# Redesigning a minibinder for a glycolipid-binding domain-containing protein

Our target was the glycolipid-binding domain-containing protein from Symbiobacterium thermophilum.

Target sequence: MRQTLRWAAVDSTETEELVLQTEGGGIVADAVVSGVQGGDGTDVTYHLELDPRWQVLRLSVTEGDREVDLTRDSRGTWRDAGGAVLPELQGCADVDISVTPFTNTLPIRRLQLAEGESAEIRVAYVQVPGLVLRPVRQRYTNLGGGRYRYEALDGGYTAVLSVDESGFVLEYPGRFRRLP

Starting binder: MDRFLDRIDRLARKYPSRLRRFLRSVRTRLRVLAVRFPDATPSEVLEKLLRRFRIRGVKFSREQVRALRRVAKELR

Folding the sequences together gives this model.
């Protein structure tokens, strides 16, 4: 099954087009993010592979000559492109790419929080531009009605996201809006 | 189209890391672009992608041009 998703940043020229494919019980997302501010003028592309429970199997992000290429095995071990273990990512359950709201759906679908329920998670954060990779702490709270509170615990940022019935972001106030 | 994208992935593994990254980006762009043109062949989608690069003034190295020609051959 194939679905397309599109977003625009609310205060810049950034736009995203994403193709989501579900096949054989796995999920694959391919996306192009154009108009990235502060970058080298190139688009950012990413490829994300998830298992049927929305757990990350592989992430590749490309920005010009830079790349992040990660795998996560069934024991939760993260490795780089050469197969070397990345111990700094131990305990990370999801990825988060700074120029897209798509990755906010990963914990929403994986955690399946009941209304009023919260969970603190550790995620592998990819900062764009620059493709700086680091672990961060986040909290998600299901507020009901398709609304989730997102908190970036290391920096104190918070937002209330609205999502559709599949958990894909409709509005990320101040950051992103879904396009038709 | 999916079969041709898989062939691009296999082809990319034969290249050094810089060209492999380039080909993987091309693969992702082809998948996204193909959604807009459901009746186009994979070769036609590649031609549309290359036209978009040309309009934006993107220039490729000799190595990148050679790799793109190998991709075009795989899509025929």
């Amino acid at each position: 099954m194939r679905q397309t998703l599109r977003w625009a940043a609310v205060d810049s020229t950034e736009t995203e087009e994403l193709v989501l494919q579900t096949e054989g019980g796995g999920i694959v997302a391919d996306a192009v993010v154009s108009g990235v501010q502060g970058g080298d003028g190139t688009d950012v592309t990413y490829h994300l592979e998830l298992d049927p429970r929305w757990q990350v199997l592989r992430l590749s992000v490309t920005e010009g000559d830079r790349e992040v290429d990660l795998t996560r095995d069934s024991r939760g071990t993260w490795r780089d492109a050469g197969g070397a273990v990345l111990p700094e990512l131990q305990g990370c359950a999801d990825v988060d790419i700074s120029v897209t709201p798509f990755t906010n759906t990963l914990p929403i679908r994986r955690l399946q929080l009941a209304e009023g329920e919260s969970a603190e998670i550790r995620v592998a954060y990819v900062q764009v531009p620059g493709l700086v990779l680091r672990p961060v702490r986040q909290r998600y709270t299901n507020l009901g009605g398709g609304r989730y509170r997102y908190e970036a615990l290391d920096g104190g940022y918070t937002a209330v996201l609205s999502v559709d019935e599949s958990g894909f972001v409709l509005e990320y106030p101040g950051r992103f809006r879904r396009l038709p | 189209m999916d079969r041709f994208l898989d062939r691009i992935d296999r082809l990319a593994r034969k290249y050094p890391s810089r060209l492999r990254r380039f080909l993987r980006s091309v693969r992702t762009r082809l998948r996204v672009l193909a959604v807009r043109f459901p009746d186009a062949t994979p070769s036609e989608v590649l031609e549309k992608l290359l036209r978009r690069f040309r309009i934006r003034g993107v220039k490729f190295s000799r190595e990148q041009v050679r790799a793109l020609r190998r991709v075009a051959k795989e899509l025929r």

Everything said here about structures and binding comes from computed predictions, not from measurements.

## 1. Arg21Ser, Val32Leu and Arg56Ile

The binder mutant carrying Arg21Ser, Val32Leu and Arg56Ile was predicted to bind more weakly than the parent sequence, at this point our starting design. Helices 2 and 3 each lost a positive charge, and position 32 grew bulkier. Neither design could be placed reliably on the target, so we had no contacts to explain the result.

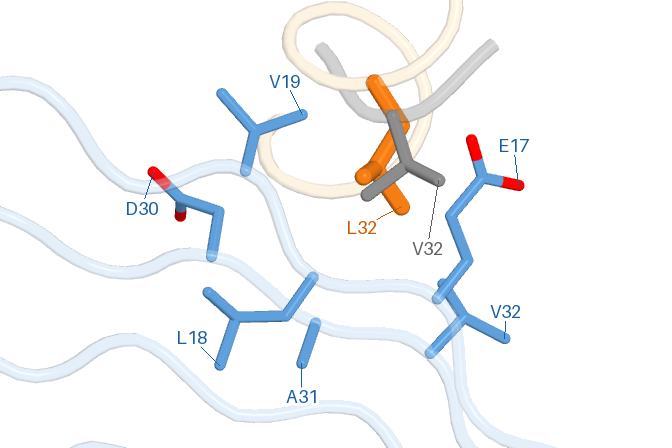
Binder Val32Leu near target Glu17, Val19, Ala31 and Val32, with the old side chain gray, the new one orange and target residues blue. In every panel, a dashed line is a polar contact in that particular model; the description keeps to bonds found in a majority of the models.

## 2. Arg21Glu and Arg27Asn

For this binder, Arg21Glu with Arg27Asn hindered predicted binding. On helix 2, one charge was reversed and another neutralized. No dependable binding mode emerged, leaving the cause unknown.

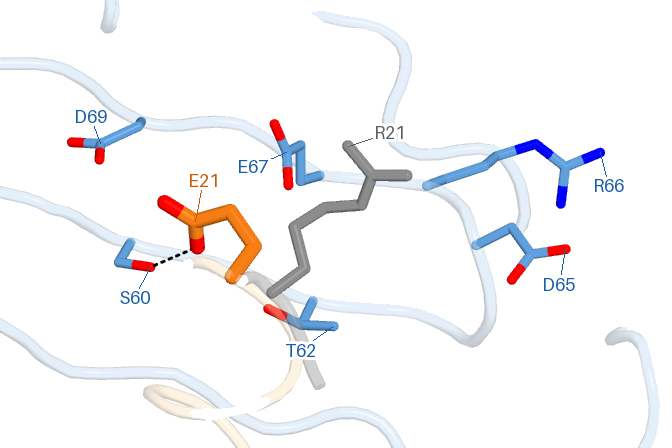
Binder Arg21Glu with target Asp65, Arg66, Glu67 and Asp69.

## 3. Arg24Tyr, Arg36Ile and Arg56Asp

Arg24Tyr, Arg36Ile and Arg56Asp were modelled as a probable impairment. Helix 2 traded two arginines for an aromatic ring and a branched hydrocarbon, while helix 3 acquired an acid. The binder's position remained too uncertain to interpret.

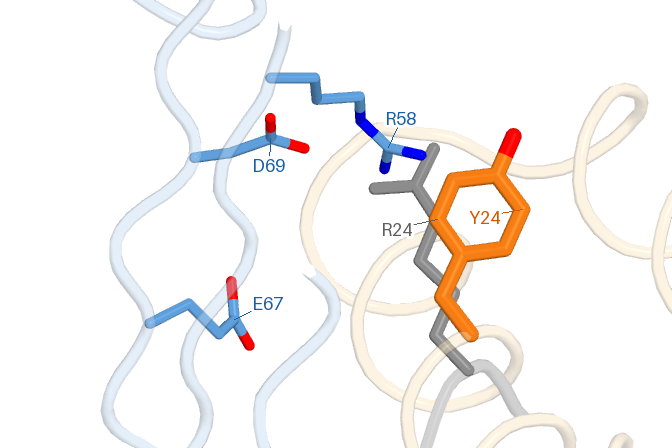
Binder Arg24Tyr beside target Arg58, Glu67 and Asp69.

## 4. Arg24Leu and Ser25Gly

The Arg24Leu, Ser25Gly mutant was expected to show weaker binding than the parent sequence. Glycine tends to loosen helices and may have done so in helix 2, although we had no trustworthy interface against which to check that idea.

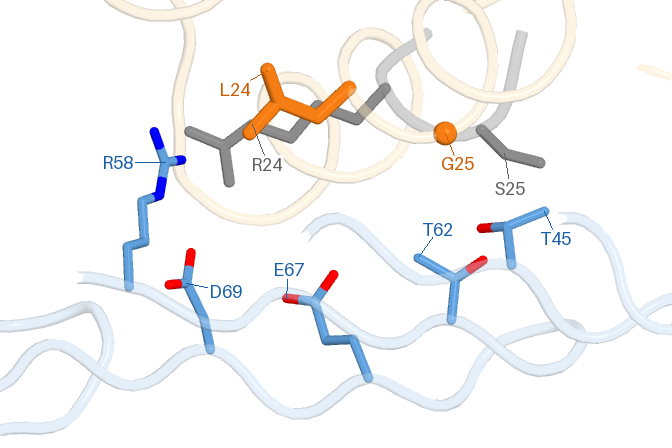
Binder Arg24Leu and Ser25Gly with target Thr45, Arg58, Thr62, Glu67 and Asp69.

## 5. Arg27Ser and Arg31Leu

Arg27Ser and Arg31Leu together hindered computed binding. Two long, charged side chains, a turn apart on helix 2, became a small hydroxyl and a hydrophobic branch. The complex stayed unresolved, and we kept the starting design.

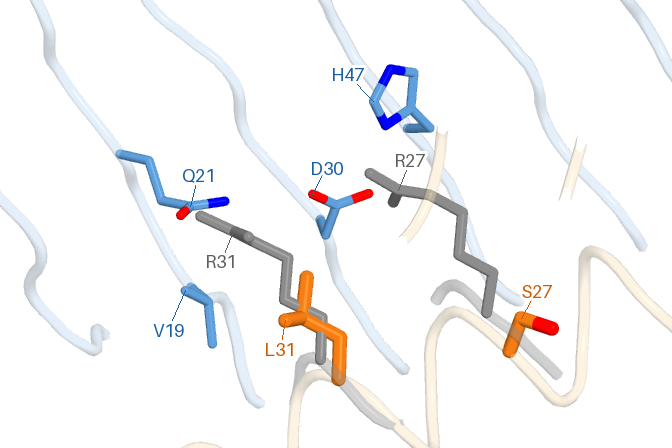
Binder Arg31Leu and Arg27Ser near target Val19, Gln21, Asp30 and His47.

## 6. Arg36Met and Arg56Tyr

For Arg36Met with Arg56Tyr, the prediction was a probable loss. These replacements on helices 2 and 3 preserved bulk while removing charge. Again, no credible contacts told us why the mutant fell behind.

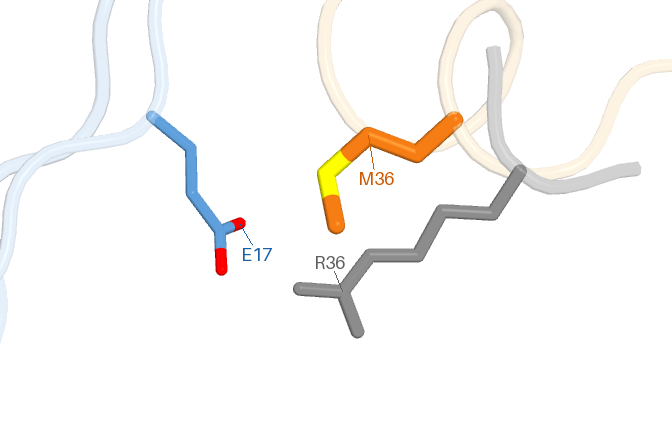
Binder Arg36Met with target Glu17.

## 7. Ser25Ala and Arg56Val

The mutant with Ser25Ala and Arg56Val was predicted to bind less well than the parent sequence. Alanine generally suits a helix, whereas branched valine is less comfortable in one. With the placement still unsettled, we could not separate their effects.

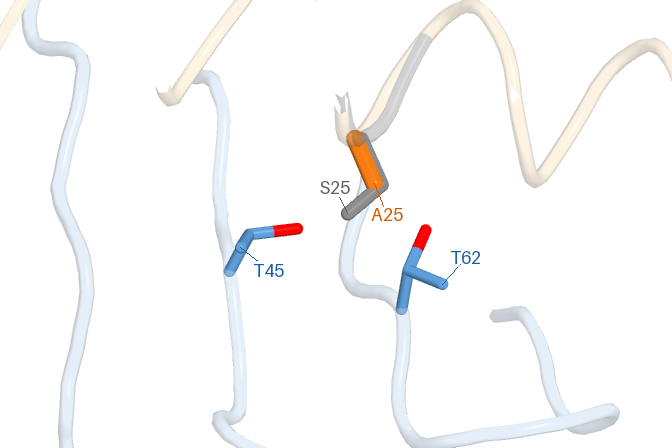
Binder Ser25Ala near target Thr45 and Thr62.

## 8. Ser25Gln, Arg31Glu and Arg56Gln

Ser25Gln, Arg31Glu and Arg56Gln worked against binding in the model. All three positions stayed polar, but the binder became less positive. That produced no convincing fit to examine.

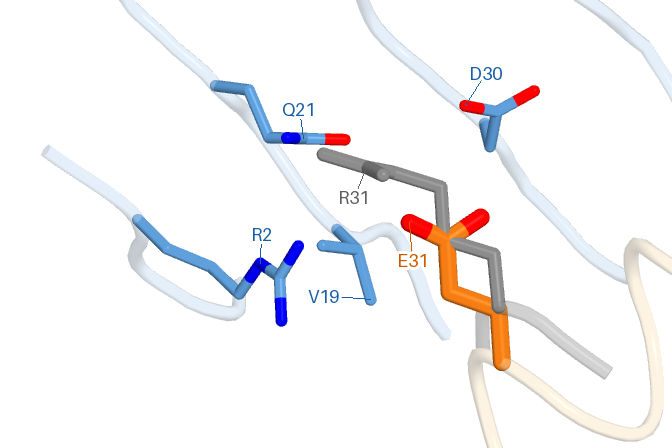
Binder Arg31Glu with target Arg2, Val19, Gln21 and Asp30.

## 9. Arg27Ile and Thr28Ser

The computed verdict on Arg27Ile with Thr28Ser was probable impairment. In the middle of helix 2, position 27 became hydrophobic and its neighbour lost a methyl group. The docking was too doubtful to supply a reason.

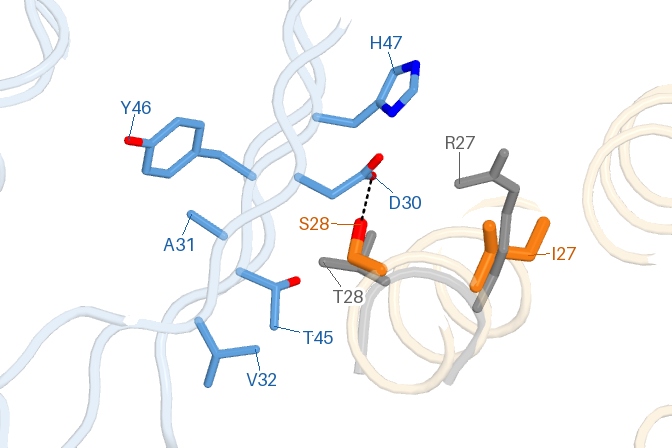
Binder Thr28Ser and Arg27Ile near target Asp30, Ala31, Thr45, Tyr46 and His47.

## 10. Thr28Gly and Arg29Gly

The Thr28Gly, Arg29Gly mutant was expected to bind more weakly than the parent sequence. Adjacent glycines stripped two side chains from helix 2 and perhaps made it floppier. No well-defined interface appeared.

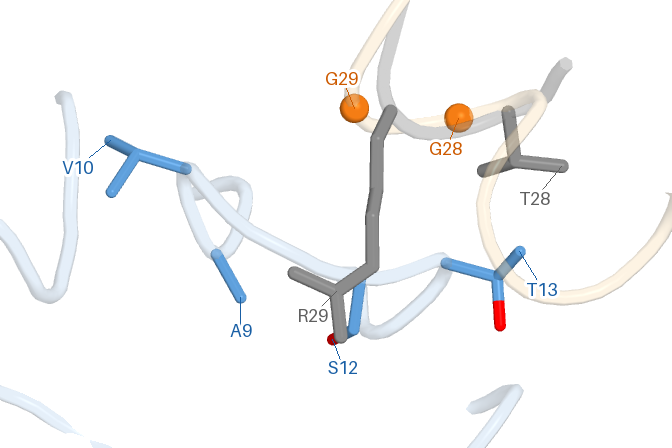
Binder Thr28Gly and Arg29Gly near target Ala9, Val10, Ser12 and Thr13, with the old binder laid onto the new pose.

## 11. Arg21Lys and Arg56His

For this binder, Arg21Lys with Arg56His hindered predicted binding. Lysine kept the charge on helix 2, while histidine gave helix 3 a shorter, mostly neutral side chain. There were no reliable contacts to compare, and the starting design remained our parent sequence.

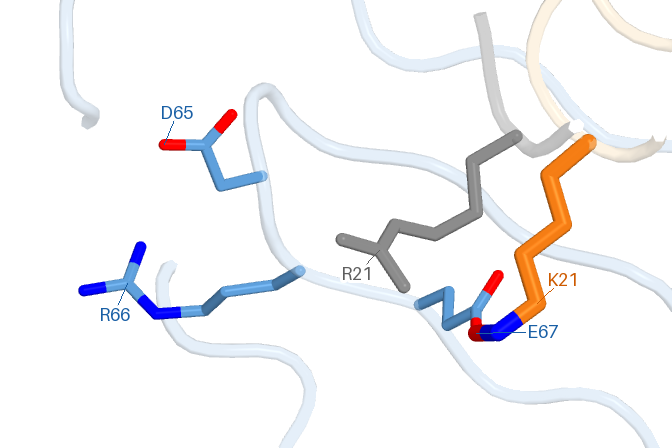
Binder Arg21Lys beside target Asp65, Arg66 and Glu67.

## 12. Thr28Ile and Arg29His

Thr28Ile with Arg29His was modelled as a probable improvement, and a large one. Now helix 2 took up a definite position against the target's strands. Binder Ile28 nestled against target Asp30, Ala31, Thr45 and Tyr46. Binder His29 rested on target Val32 and on Asp43 in a target loop, hydrogen-bonding to that aspartate.

Why might this have helped? Isoleucine keeps threonine's branching but exchanges the hydroxyl for more hydrocarbon, which plausibly suited burial against the sheet. Histidine offers both a flat surface and hydrogen-bonding nitrogens. They arrived together, so neither could claim the credit alone, and both were carried forward.

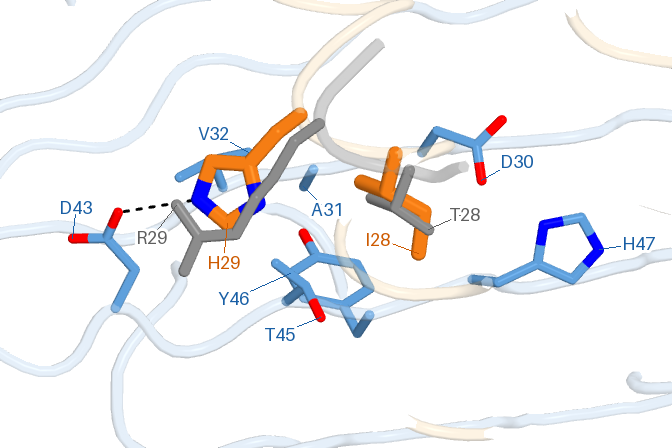
Binder Thr28Ile and Arg29His with target Asp30, Ala31, Val32, Asp43, Thr45 and Tyr46.

## 13. Arg36Lys and Arg56Met

The Arg36Lys, Arg56Met mutant was predicted to show weaker binding than the new parent sequence. Binder Lys36 kept the salt bridge to target Glu17 and shed arginine's close approach to the like-charged target Arg6. On helix 3, however, Met56 could not maintain the salt bridge to target Asp43, and only grazed that residue and target Gly41.

Binder Arg52 picked up a bridge to target Asp43 and a hydrogen bond to target Ser34, apparently without making up the difference. Losing the charge at 56 was a plausible cause, though it was not isolated. Neither replacement was kept.

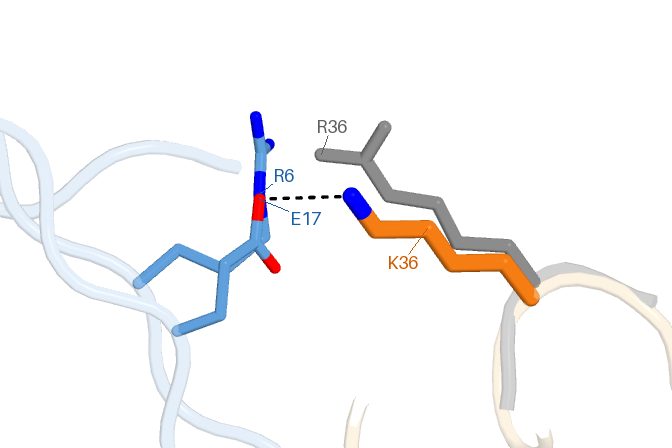
Binder Arg36Lys with target Arg6 and Glu17.

## 14. Ser25Ala, Val32Ala and Arg56Tyr

Ser25Ala, Val32Ala and Arg56Tyr severely hindered computed binding. In the parent sequence, Ser25 had only brushed target Thr45, but binder Val32 had sat against target Glu17, Ala31 and Val32, and binder Arg56 had paired with target Asp43.

The mutant no longer had a dependable placement. Alanine at 32 may have left too little packing surface, and tyrosine at 56 offered no positive charge to the aspartate. Either could have mattered, and all three replacements were dropped.

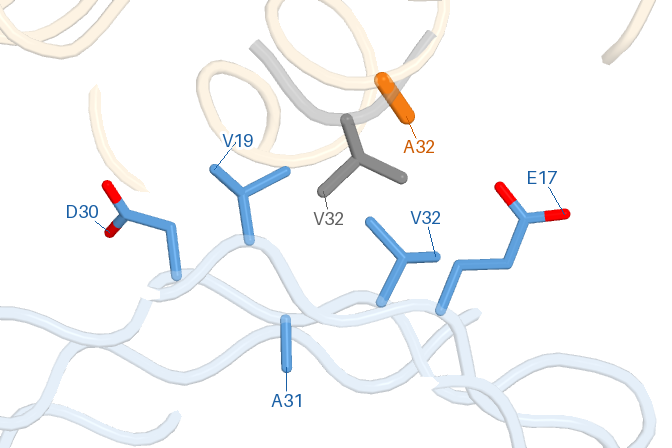
Binder Val32Ala near target Glu17, Ala31 and Val32, with the mutant laid onto the earlier design's pose.

## 15. Arg24Lys, Arg31Val and Val35Ala

For Arg24Lys, Arg31Val and Val35Ala, the prediction was a probable improvement. All three lay on helix 2. Binder Lys24 retained arginine's salt bridge to target Asp69 and added one to target Glu67, although it stayed near the positive target Arg58.

Binder Val31 still leaned on target Val19 and Asp30, but gave up a hydrogen bond to target Gln21 and a salt bridge to that aspartate. Binder Arg27 also lost its bridge to target Asp30. Where binder Val35 had pressed against target Thr4, alanine made only glancing contact with target Thr4 and Val19.

Notice that predicted binding improved despite those lost polar contacts. Perhaps lysine fitted the acidic pair better, or the smaller side chains let the helix lie more comfortably. All three entered the parent sequence.

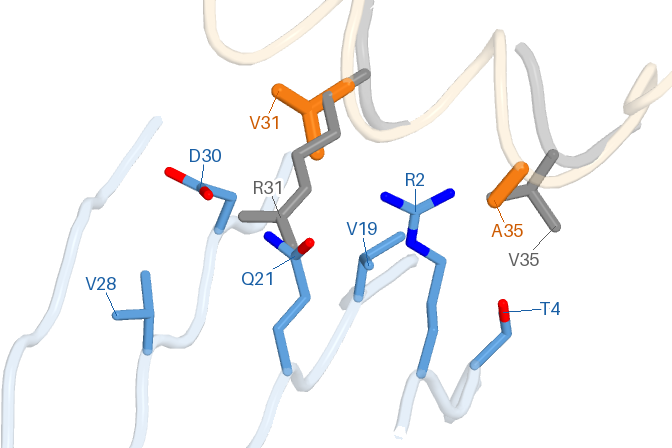
Binder Arg31Val and Val35Ala with target Thr4, Val19, Gln21 and Asp30.

## 16. Ile28Asn, Ala35Tyr and Arg56Lys

The mutant with Ile28Asn, Ala35Tyr and Arg56Lys was expected to bind far more weakly than the parent sequence. It could not be positioned with any certainty, so we had only the old contacts to go on.

Binder Ile28 had covered target Asp30, Ala31, Thr45, Tyr46 and His47, where a polar amide might be costly to bury. Tyrosine at 35 might have crowded target Thr4 and Val19, while lysine at 56 at least preserved the charge that had paired with target Asp43. None was retained.

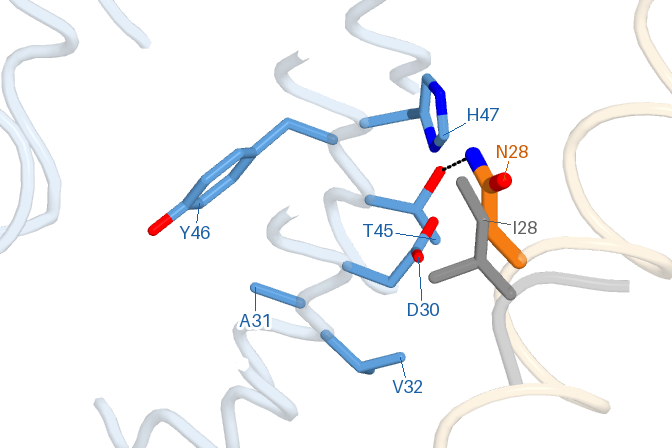
Binder Ile28Asn with target Asp30, Ala31, Thr45, Tyr46 and His47.

## 17. Ser25Met and Arg56Lys

For this binder, Ser25Met with Arg56Lys was roughly binding-neutral in the model. Binder Met25, like serine, merely skimmed target Thr45, and binder Lys56 kept the salt bridge to target Asp43. Hydrogen bonds from binder Arg21 to the target Asp65 backbone and from binder His29 to target Asp43 disappeared, with no clear net cost.

Lysine thus seemed tolerable at 56, pointing to position 28 or 35 as the likelier trouble in the previous mutant. The parent sequence stayed unchanged.

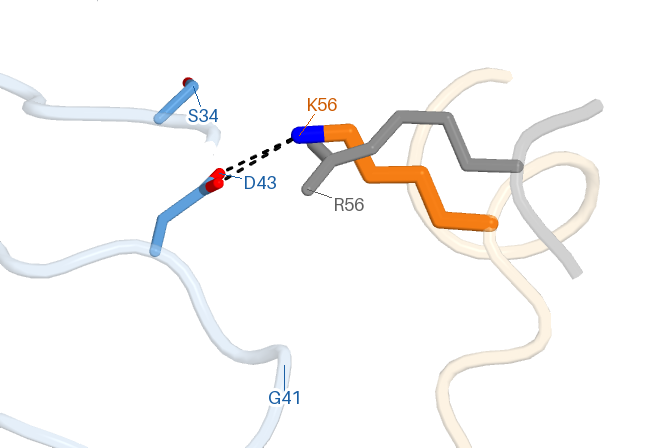
Binder Arg56Lys near target Ser34, Gly41 and Asp43.

## 18. Asp2Val, Arg27Lys and Ala35Arg

Asp2Val, Arg27Lys and Ala35Arg were computed to be a probable impairment, and a large one. The binder shifted on the target. In place of alanine's light contact with target Thr4 and Val19, binder Arg35 lay against target Val19 and Gln21. It formed a hydrogen bond to that glutamine, a backbone hydrogen bond with target Arg2, and salt bridges to target Glu23 and Asp30.

On helix 1, Val2 met target Glu49, whereas the aspartate had lacked a steady partner, and Leu5 reached target His47. Binder Lys27 lost arginine's faint contact with target Asp30. Binder Lys24 moved clear of target Arg58 and gained packing against target Glu67, and binder Val32 met target Asp30. Binder Arg21, however, let go of target Asp65 and Glu67.

So the many new contacts were a poor guide to the outcome. The long arginine may have pushed the helix out of a better arrangement, but it was never tried alone. These replacements were discarded.

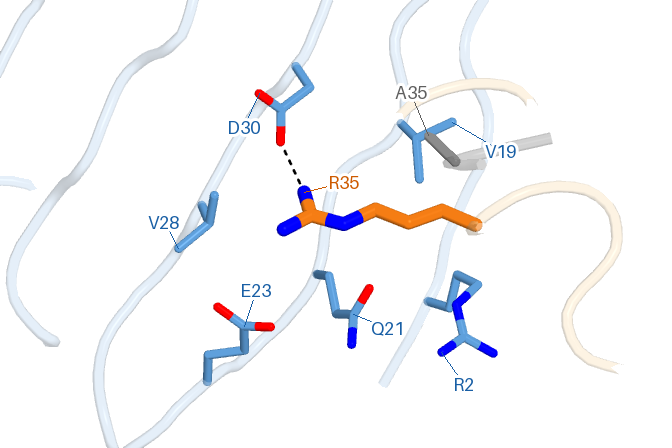
Binder Ala35Arg near target Arg2, Val19, Gln21, Glu23 and Asp30, with the old binder laid onto the new pose.

## What the predictions favored

The best design was mutant 15, carrying Arg24Lys, Thr28Ile, Arg29His, Arg31Val and Val35Ala. Its interface was modelled with confidence, and its predicted binding was far better than the starting design's.

Final binder: MDRFLDRIDRLARKYPSRLRRFLKSVRIHLVVLAARFPDATPSEVLEKLLRRFRIRGVKFSREQVRALRRVAKELR

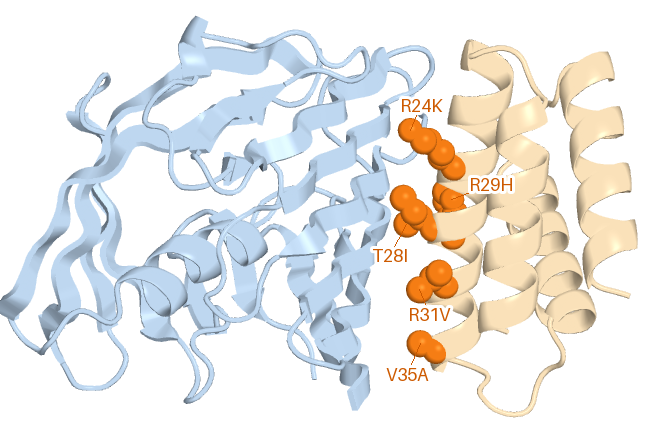
The whole final complex, with the target pale blue, the binder pale orange and side chains that differ from the start as orange spheres.

So what did this target want? The predictions favored a helix laid against its strands, with branched hydrophobic side chains at binder positions 28, 31 and 32, and a histidine at 29 that could both pack and hydrogen-bond to target Asp43. The largest gain came with Ile28 and His29 together.

Around that centre, they favored positive side chains facing acidic target residues: binder Arg21 by target Asp65 and Glu67, binder Lys24 by target Glu67 and Asp69, binder Arg36 by target Glu17, and arginine or lysine at binder position 56 by target Asp43. Position 35 fared best as a small residue.

The predictions disfavored mutants with glycine or a polar residue at 28, alanine at 32, a bulky residue at 35, or no positive charge at 56. Each came with other replacements, so these were inferred to be choices to avoid, rather than shown to be so one by one.